Designing a minibinder against a Chloroflexota HEPN domain protein

The target, a HEPN domain-containing protein from Chloroflexota, or possibly one domain of it: MFDLTIQNAINLELNRAETARSSANEGMARVCARRAAGIAIRALFTAAGEAILDPSAYVLLARLQALESTPAEIKTIAGNLLTRVNPDYTLPSQTDLIAQARILIEWAGKQIKGEHFD

The starting binder, 92 residues long: QQQLKQELLKLYKKGYKKIEGAKNKKQLEKALDEQKKEISKIKEKSGSKSIDKIEELFKEHIKELKNIKQSELMDLIDMVNYDFLKAILKVN

Folding the sequences together gives this model.
Amino acid sequence: MFDLTIQNAINLELNRAETARSSANEGMARVCARRAAGIAIRALFTAAGEAILDPSAYVLLARLQALESTPAEIKTIAGNLLTRVNPDYTLPSQTDLIAQARILIEWAGKQIKGEHFD
Amino acid sequence: QQQLKQELLKLYKKGYKKIEGAKNKKQLEKALDEQKKEISKIKEKSGSKSIDKIEELFKEHIKELKNIKQSELMDLIDMVNYDFLKAILKVN
Repeated sequence: MFDLTIQNAINLELNRAETARSSANEGMARVCARRAAGIAIRALFTAAGEAILDPSAYVLLARLQALESTPAEIKTIAGNLLTRVNPDYTLPSQTDLIAQARILIEWAGKQIKGEHFD
Repeated sequence: QQQLKQELLKLYKKGYKKIEGAKNKKQLEKALDEQKKEISKIKEKSGSKSIDKIEELFKEHIKELKNIKQSELMDLIDMVNYDFLKAILKVN
């Protein structure tokens, strides 16, 4: 479970993502979804005792994806969130990055809650 | 007009490398300004309202650039390229 300040920051980015999508601004929706996931991952690594100074969501997602202990489903979601548009004249797949971010965020919160045993 | 779309796609591909390669806000701003100038040249020839929207997107991204942290640079780069390509694909 994230503390209240962290949960509020995550919710703010998720709300921004939903608002951007409803305004047909999918580029911003993708950015905000990635940012929300980054906040959750930072909280996860901090709870595990790591000193994380880099605020970049890309770095956090890449690090999470590289960990052997990260579940395969979460590695796949991290890869989708890391996906960038490229010069091939094709927009990235229509994977719902907001929904995938929510799955990753929920998973991250459960890892923190599981560490909070007496 | 199909030729307009092809011209814009070529510009997208050319600008993608410059925008993607930007290491800081100053480099990104320069790449965005250069791209906006090229779009304006194409606009003068066509007069398409789709070109007007593309110019407005770049103005908005340059404004957003002033408000972001260095750590958010890659997010803005991805948004710029996504929005530009999406707008080009809607031309005609």

The site on the target includes a helical face bearing Gly27, Met28, Val31, Arg30, Arg34 and Arg35, and a loop from Thr83 to Pro92. The binder meets it with helices 1 and 4. All structures and binding effects here are model predictions, untested in the laboratory.

What does L9F/M79L do to the starting binder? Its Leu9 rests on target Tyr89, and its Met79 on target Gly27 and Met28. The pair is predicted to bind much more tightly and becomes the working design. Both new residues keep the same partners, so a closer fit may be responsible, though neither substitution can be credited alone.

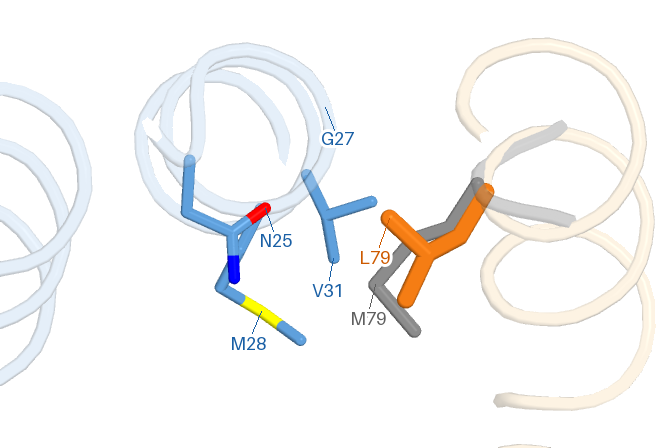
M79L beside target Asn25, Gly27, Met28 and Val31, with the old side chain gray, the new one orange and the target blue. Dashes in these pictures mark polar contacts in a single prediction; the text counts only contacts that most of the models share.

How does K13N/D78E fare? Binder Lys13 grazes target Pro87 and Tyr89, while Asp78 forms salt bridges to target Arg30 and Arg34 and a hydrogen bond to the Val85 backbone. Computed binding goes down, and the pair is dropped. Asn13 hydrogen-bonds to the target's Pro87 backbone, and Glu78 keeps both bridges while reaching target Arg84 and Tyr58. These added contacts leave the loss unexplained.

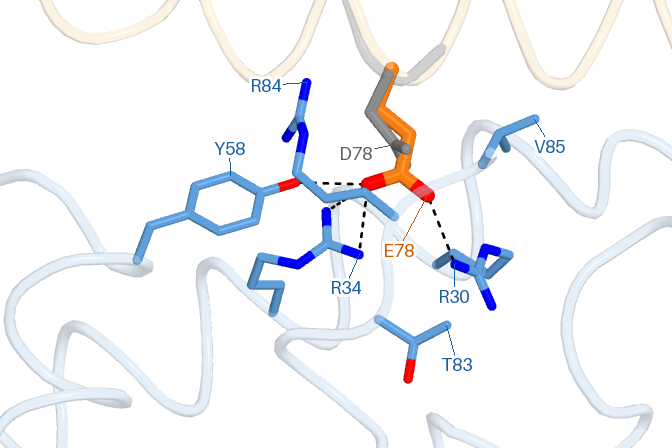
D78E with target Arg30, Arg34, Tyr58, Arg84 and Val85.

What about E72F/L85F? Binder Glu72 brushes target Arg35, and binder Leu85 lies against target Tyr89, Thr90 and Leu91. Predicted affinity decreases, so the working design stands. Phe72 settles on the arginine, and Phe85 loses touch with target Thr90. Removing an acid near an arginine could be the cost, as could fitting a rigid ring against the loop.

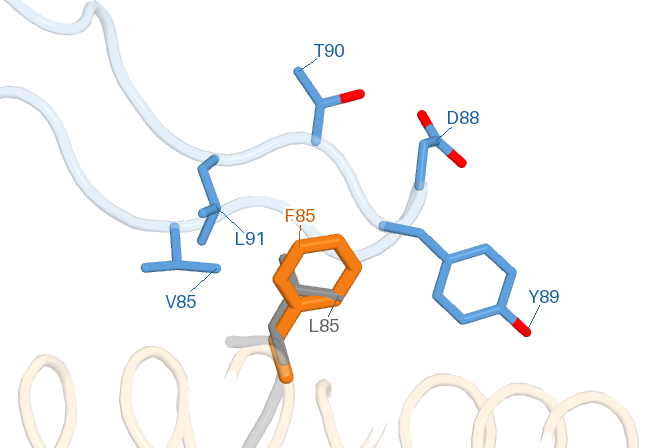
L85F with target Val85, Tyr89, Thr90 and Leu91.

What happens with L79W? Binder Leu79 covers target Gly27 and Met28. The result is a large predicted loss, and leucine stays. Trp79 keeps those partners, adds target Val31 and hydrogen-bonds to target Asn25. Glycine lets a neighboring helix come very close, and the bulky indole probably disturbs that approach.

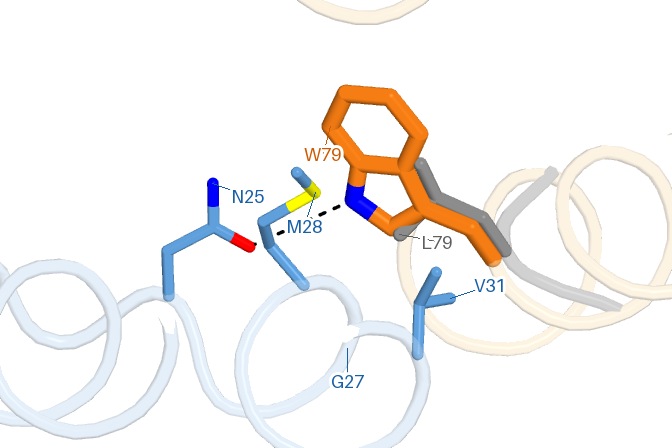
L79W with target Asn25, Gly27, Met28 and Val31.

How does Y12W/L89E compare? Binder Tyr12 hydrogen-bonds to the backbone of target Asn86 and leans on Pro87, while binder Leu89 touches target Leu91. Computed binding is essentially level, and the pair is not kept. Trp12 shifts to target Val85, and Glu89 finds no lasting partner. The old contacts may be dispensable, or the changes may offset each other.

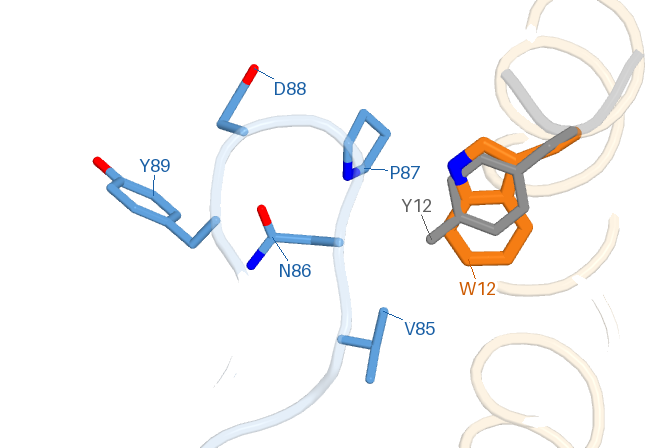
Y12W with target Val85, Asn86, Pro87 and Tyr89.

And L89H by itself? This again replaces the binder leucine beside target Leu91. Predicted affinity hardly moves, so leucine remains. His89 keeps that contact and hydrogen-bonds to the backbone of target Tyr89, a bond that may merely replace one made with water.

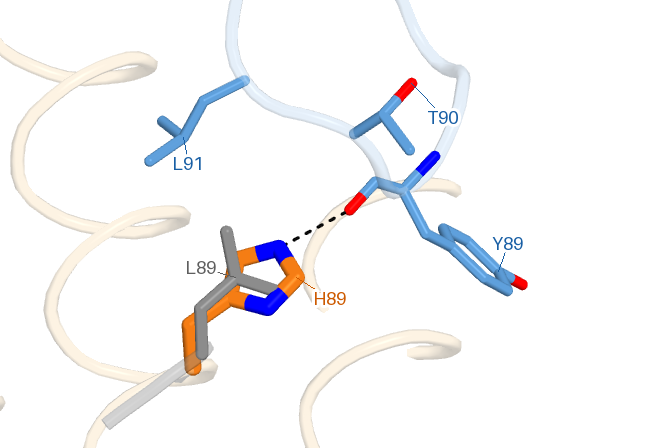
L89H with target Tyr89, Thr90 and Leu91.

What comes of N81Q? Binder Asn81 sits against target Val85. The substitution is predicted to boost binding and joins the working design. Gln81 touches the same valine, whose backbone loses its hydrogen bond to binder Asp78. The contacts offer no clear reason, although glutamine generally suits a helix better than asparagine does.

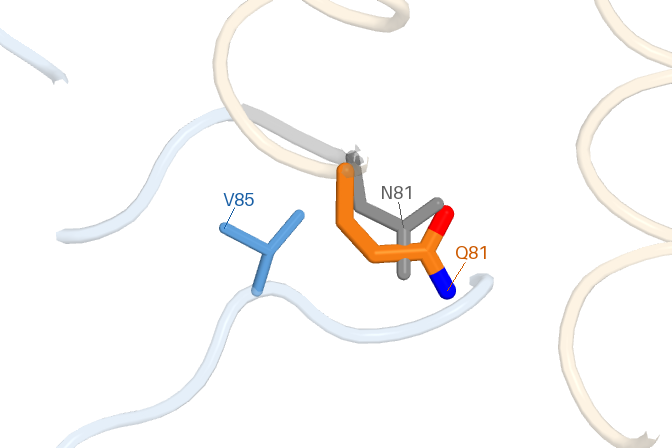
N81Q beside target Val85.

What is the effect of D78S? Binder Asp78 now pairs with target Arg30, Arg34 and Arg84. This design is predicted to bind more weakly and is set aside. Ser78 retains only a hydrogen bond to target Arg34, so the arginine cluster probably misses the negative charge. Charge may not be everything, since the design with glutamate here also fell back.

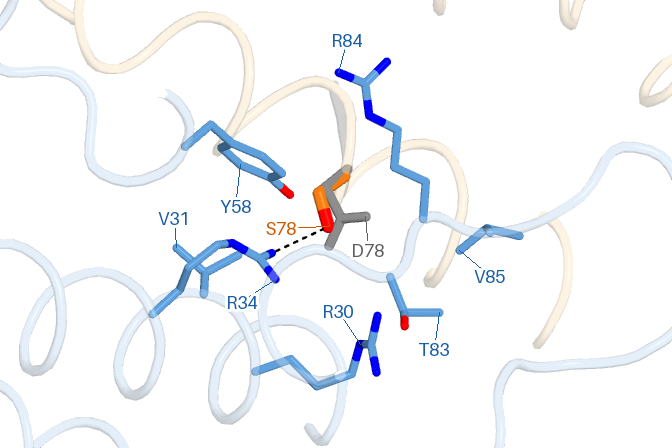
D78S with target Arg30, Arg34, Tyr58 and Arg84.

Does Q2S/E64M make a difference? Neither binder Gln2, in a loop, nor Glu64, on helix 3, has a stable contact with the target. Computed binding goes up, and both substitutions are carried forward. Ser2 stays clear of the target, and Met64 just reaches target Met28. So faint a contact does not account for the gain, which could belong to either substitution.

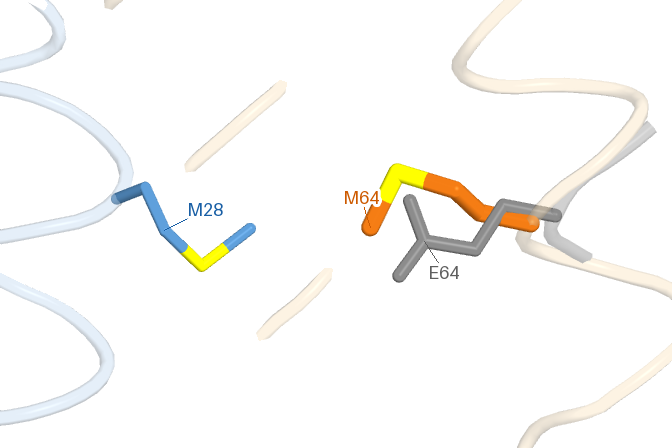
E64M near target Met28.

What does V80A change? Binder Val80 lies on helix 4 without a steady target partner. Predicted binding stays about the same, and valine is retained. Ala80 has no partner either, which suggests that this position has little role at the interface.

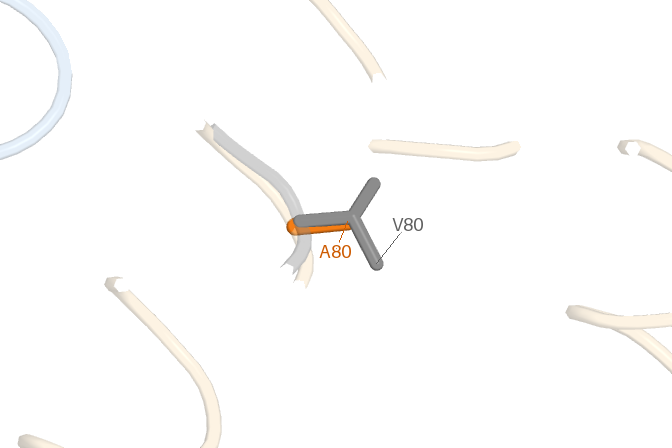
V80A, with no target residue near enough to draw.

Where does K86R/L89F lead? Binder Lys86 hydrogen-bonds to the backbone of target Ala24 and, like binder Leu89, touches target Leu91. There is no appreciable predicted change, and the pair is left out. Arg86 preserves the hydrogen bond while Phe89 preserves contact with target Leu91, so the replacements appear to do much the same jobs.

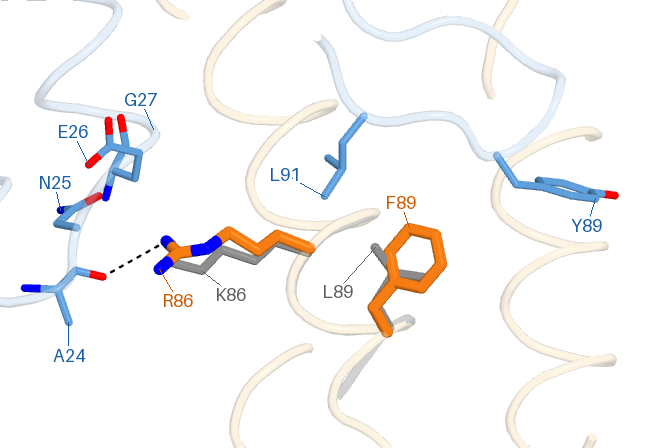
K86R/L89F with target Ala24, Asn25, Tyr89 and Leu91.

How does L79V turn out? Binder Leu79 still spans target Gly27 and Met28. Predicted affinity decreases sharply, and the substitution is discarded. Val79 reaches only the methionine, and its branching close to the backbone is unfavorable in a helix. Taken with the tryptophan result, this suggests a spot that needs leucine's reach without much more bulk.

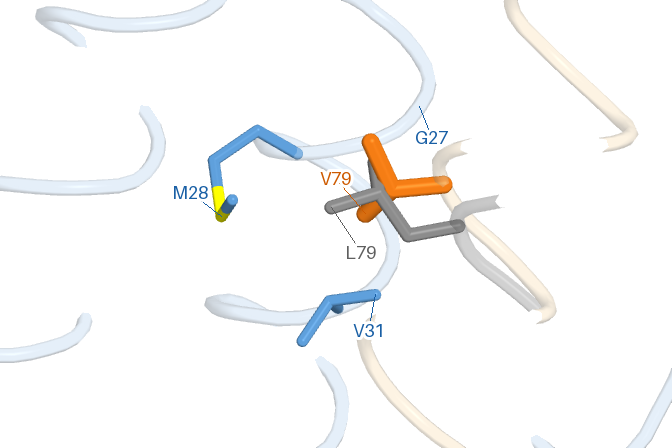
L79V with target Gly27, Met28 and Val31.

What follows from E20P? Binder Glu20, on helix 1, makes a salt bridge with target Arg84. The substitution is predicted to diminish binding, so glutamate stays. Pro20 only skims the arginine. The lost charge pair is a likely cause, and proline may also distort the helix.

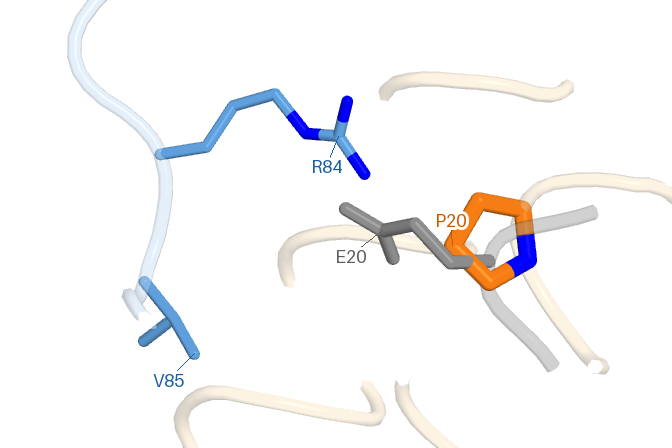
E20P with target Arg84 and Val85.

What of Y16L/K86M? Binder Tyr16 lies along target Val85, Asn86 and Pro87 and hydrogen-bonds to the Val85 backbone, while binder Lys86 bonds to the backbone of target Ala24. Computed binding goes down steeply, and neither substitution is kept. Leu16 touches only target Pro87, which binder Tyr12 no longer contacts, and Met86 touches only target Leu91. Losing the backbone hydrogen bonds and the ring's broad packing probably matters, though each substitution's share is unknown.

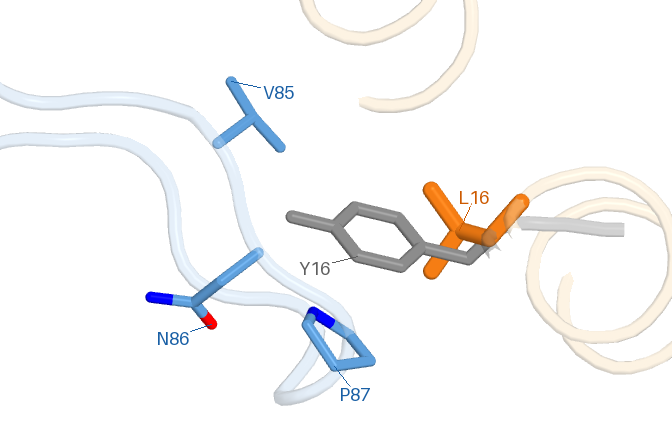
Y16L with target Val85, Asn86 and Pro87.

What does D75W/L89W bring? Binder Asp75 touches target Val31 and forms a salt bridge with Arg35, and binder Leu89 meets target Leu91. The pair is predicted to bind far more weakly and is dropped. Trp75 spreads over target Val31, Arg34, Ala57 and Tyr58, leaving Arg35 to binder Glu72. Trp89 makes the same contacts that histidine did. Since binder position 89 has tolerated other residues, trading the acid at 75 for a large ring is the likelier cause, though it was not tested alone.

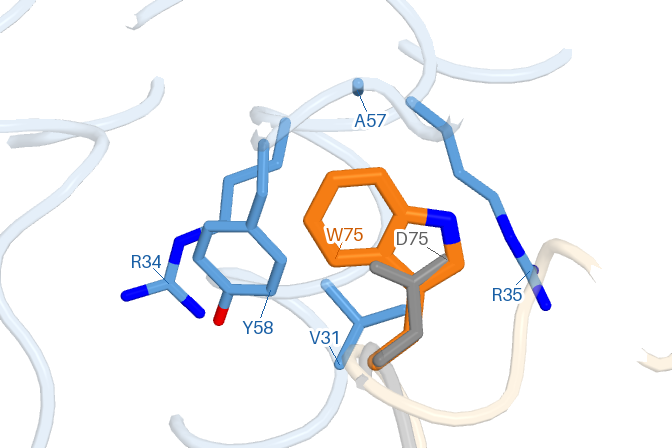
D75W with target Val31, Arg34, Arg35, Ala57 and Tyr58.

How does D83E/L85M do? Binder Asp83 lightly touches target Asn25 and Gly27, and binder Leu85 rests on target Tyr89, Thr90 and Leu91. Computed binding holds roughly steady, and the working design is unchanged. Glu83 gains a hydrogen bond to the target's Gly27 backbone, while Met85 gives up target Thr90. These effects may be small or may cancel.

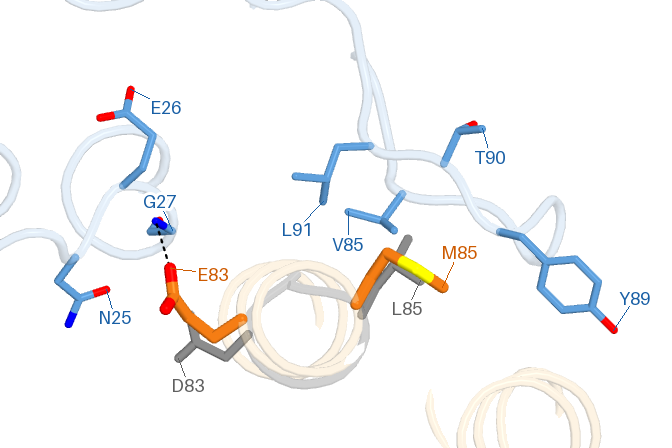
D83E/L85M with target Asn25, Gly27, Tyr89, Thr90 and Leu91.

The best design overall carries Q2S/L9F/E64M/M79L/N81Q. It is predicted to bind much more tightly than the starting binder, with a confidently modelled interface.

Its sequence: QSQLKQELFKLYKKGYKKIEGAKNKKQLEKALDEQKKEISKIKEKSGSKSIDKIEELFKEHIKMLKNIKQSELMDLIDLVQYDFLKAILKVN

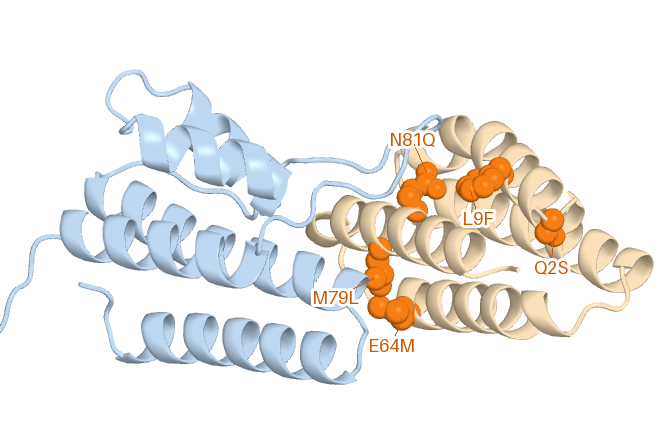
The final complex, with the target pale blue, the binder pale orange and the side chains that differ from the start as orange spheres.

What does this target want from a binder? The predictions favor acids facing its arginines: binder Asp78 for Arg30, Arg34 and Arg84, Glu20 for Arg84, and probably Asp75 for Arg35. Over target Gly27 and Met28 they favor a medium-sized hydrophobic side chain, leucine at binder position 79.

Along the target's loop, they favor glutamine at binder position 81 and appear to favor tyrosine at 16, which combines packing with a backbone hydrogen bond. Binder Tyr82, never varied, spans the target's helical face and loop. Leucine or methionine seems acceptable at binder position 85, and lysine or arginine at 86, while 80 and 89 look permissive.

The predictions argue against valine or tryptophan at binder position 79, serine at 78, proline at 20 and probably a bulky ring at 75. Extra contacts alone are a poor guide, since several designs gain them while their computed binding stays level or falls.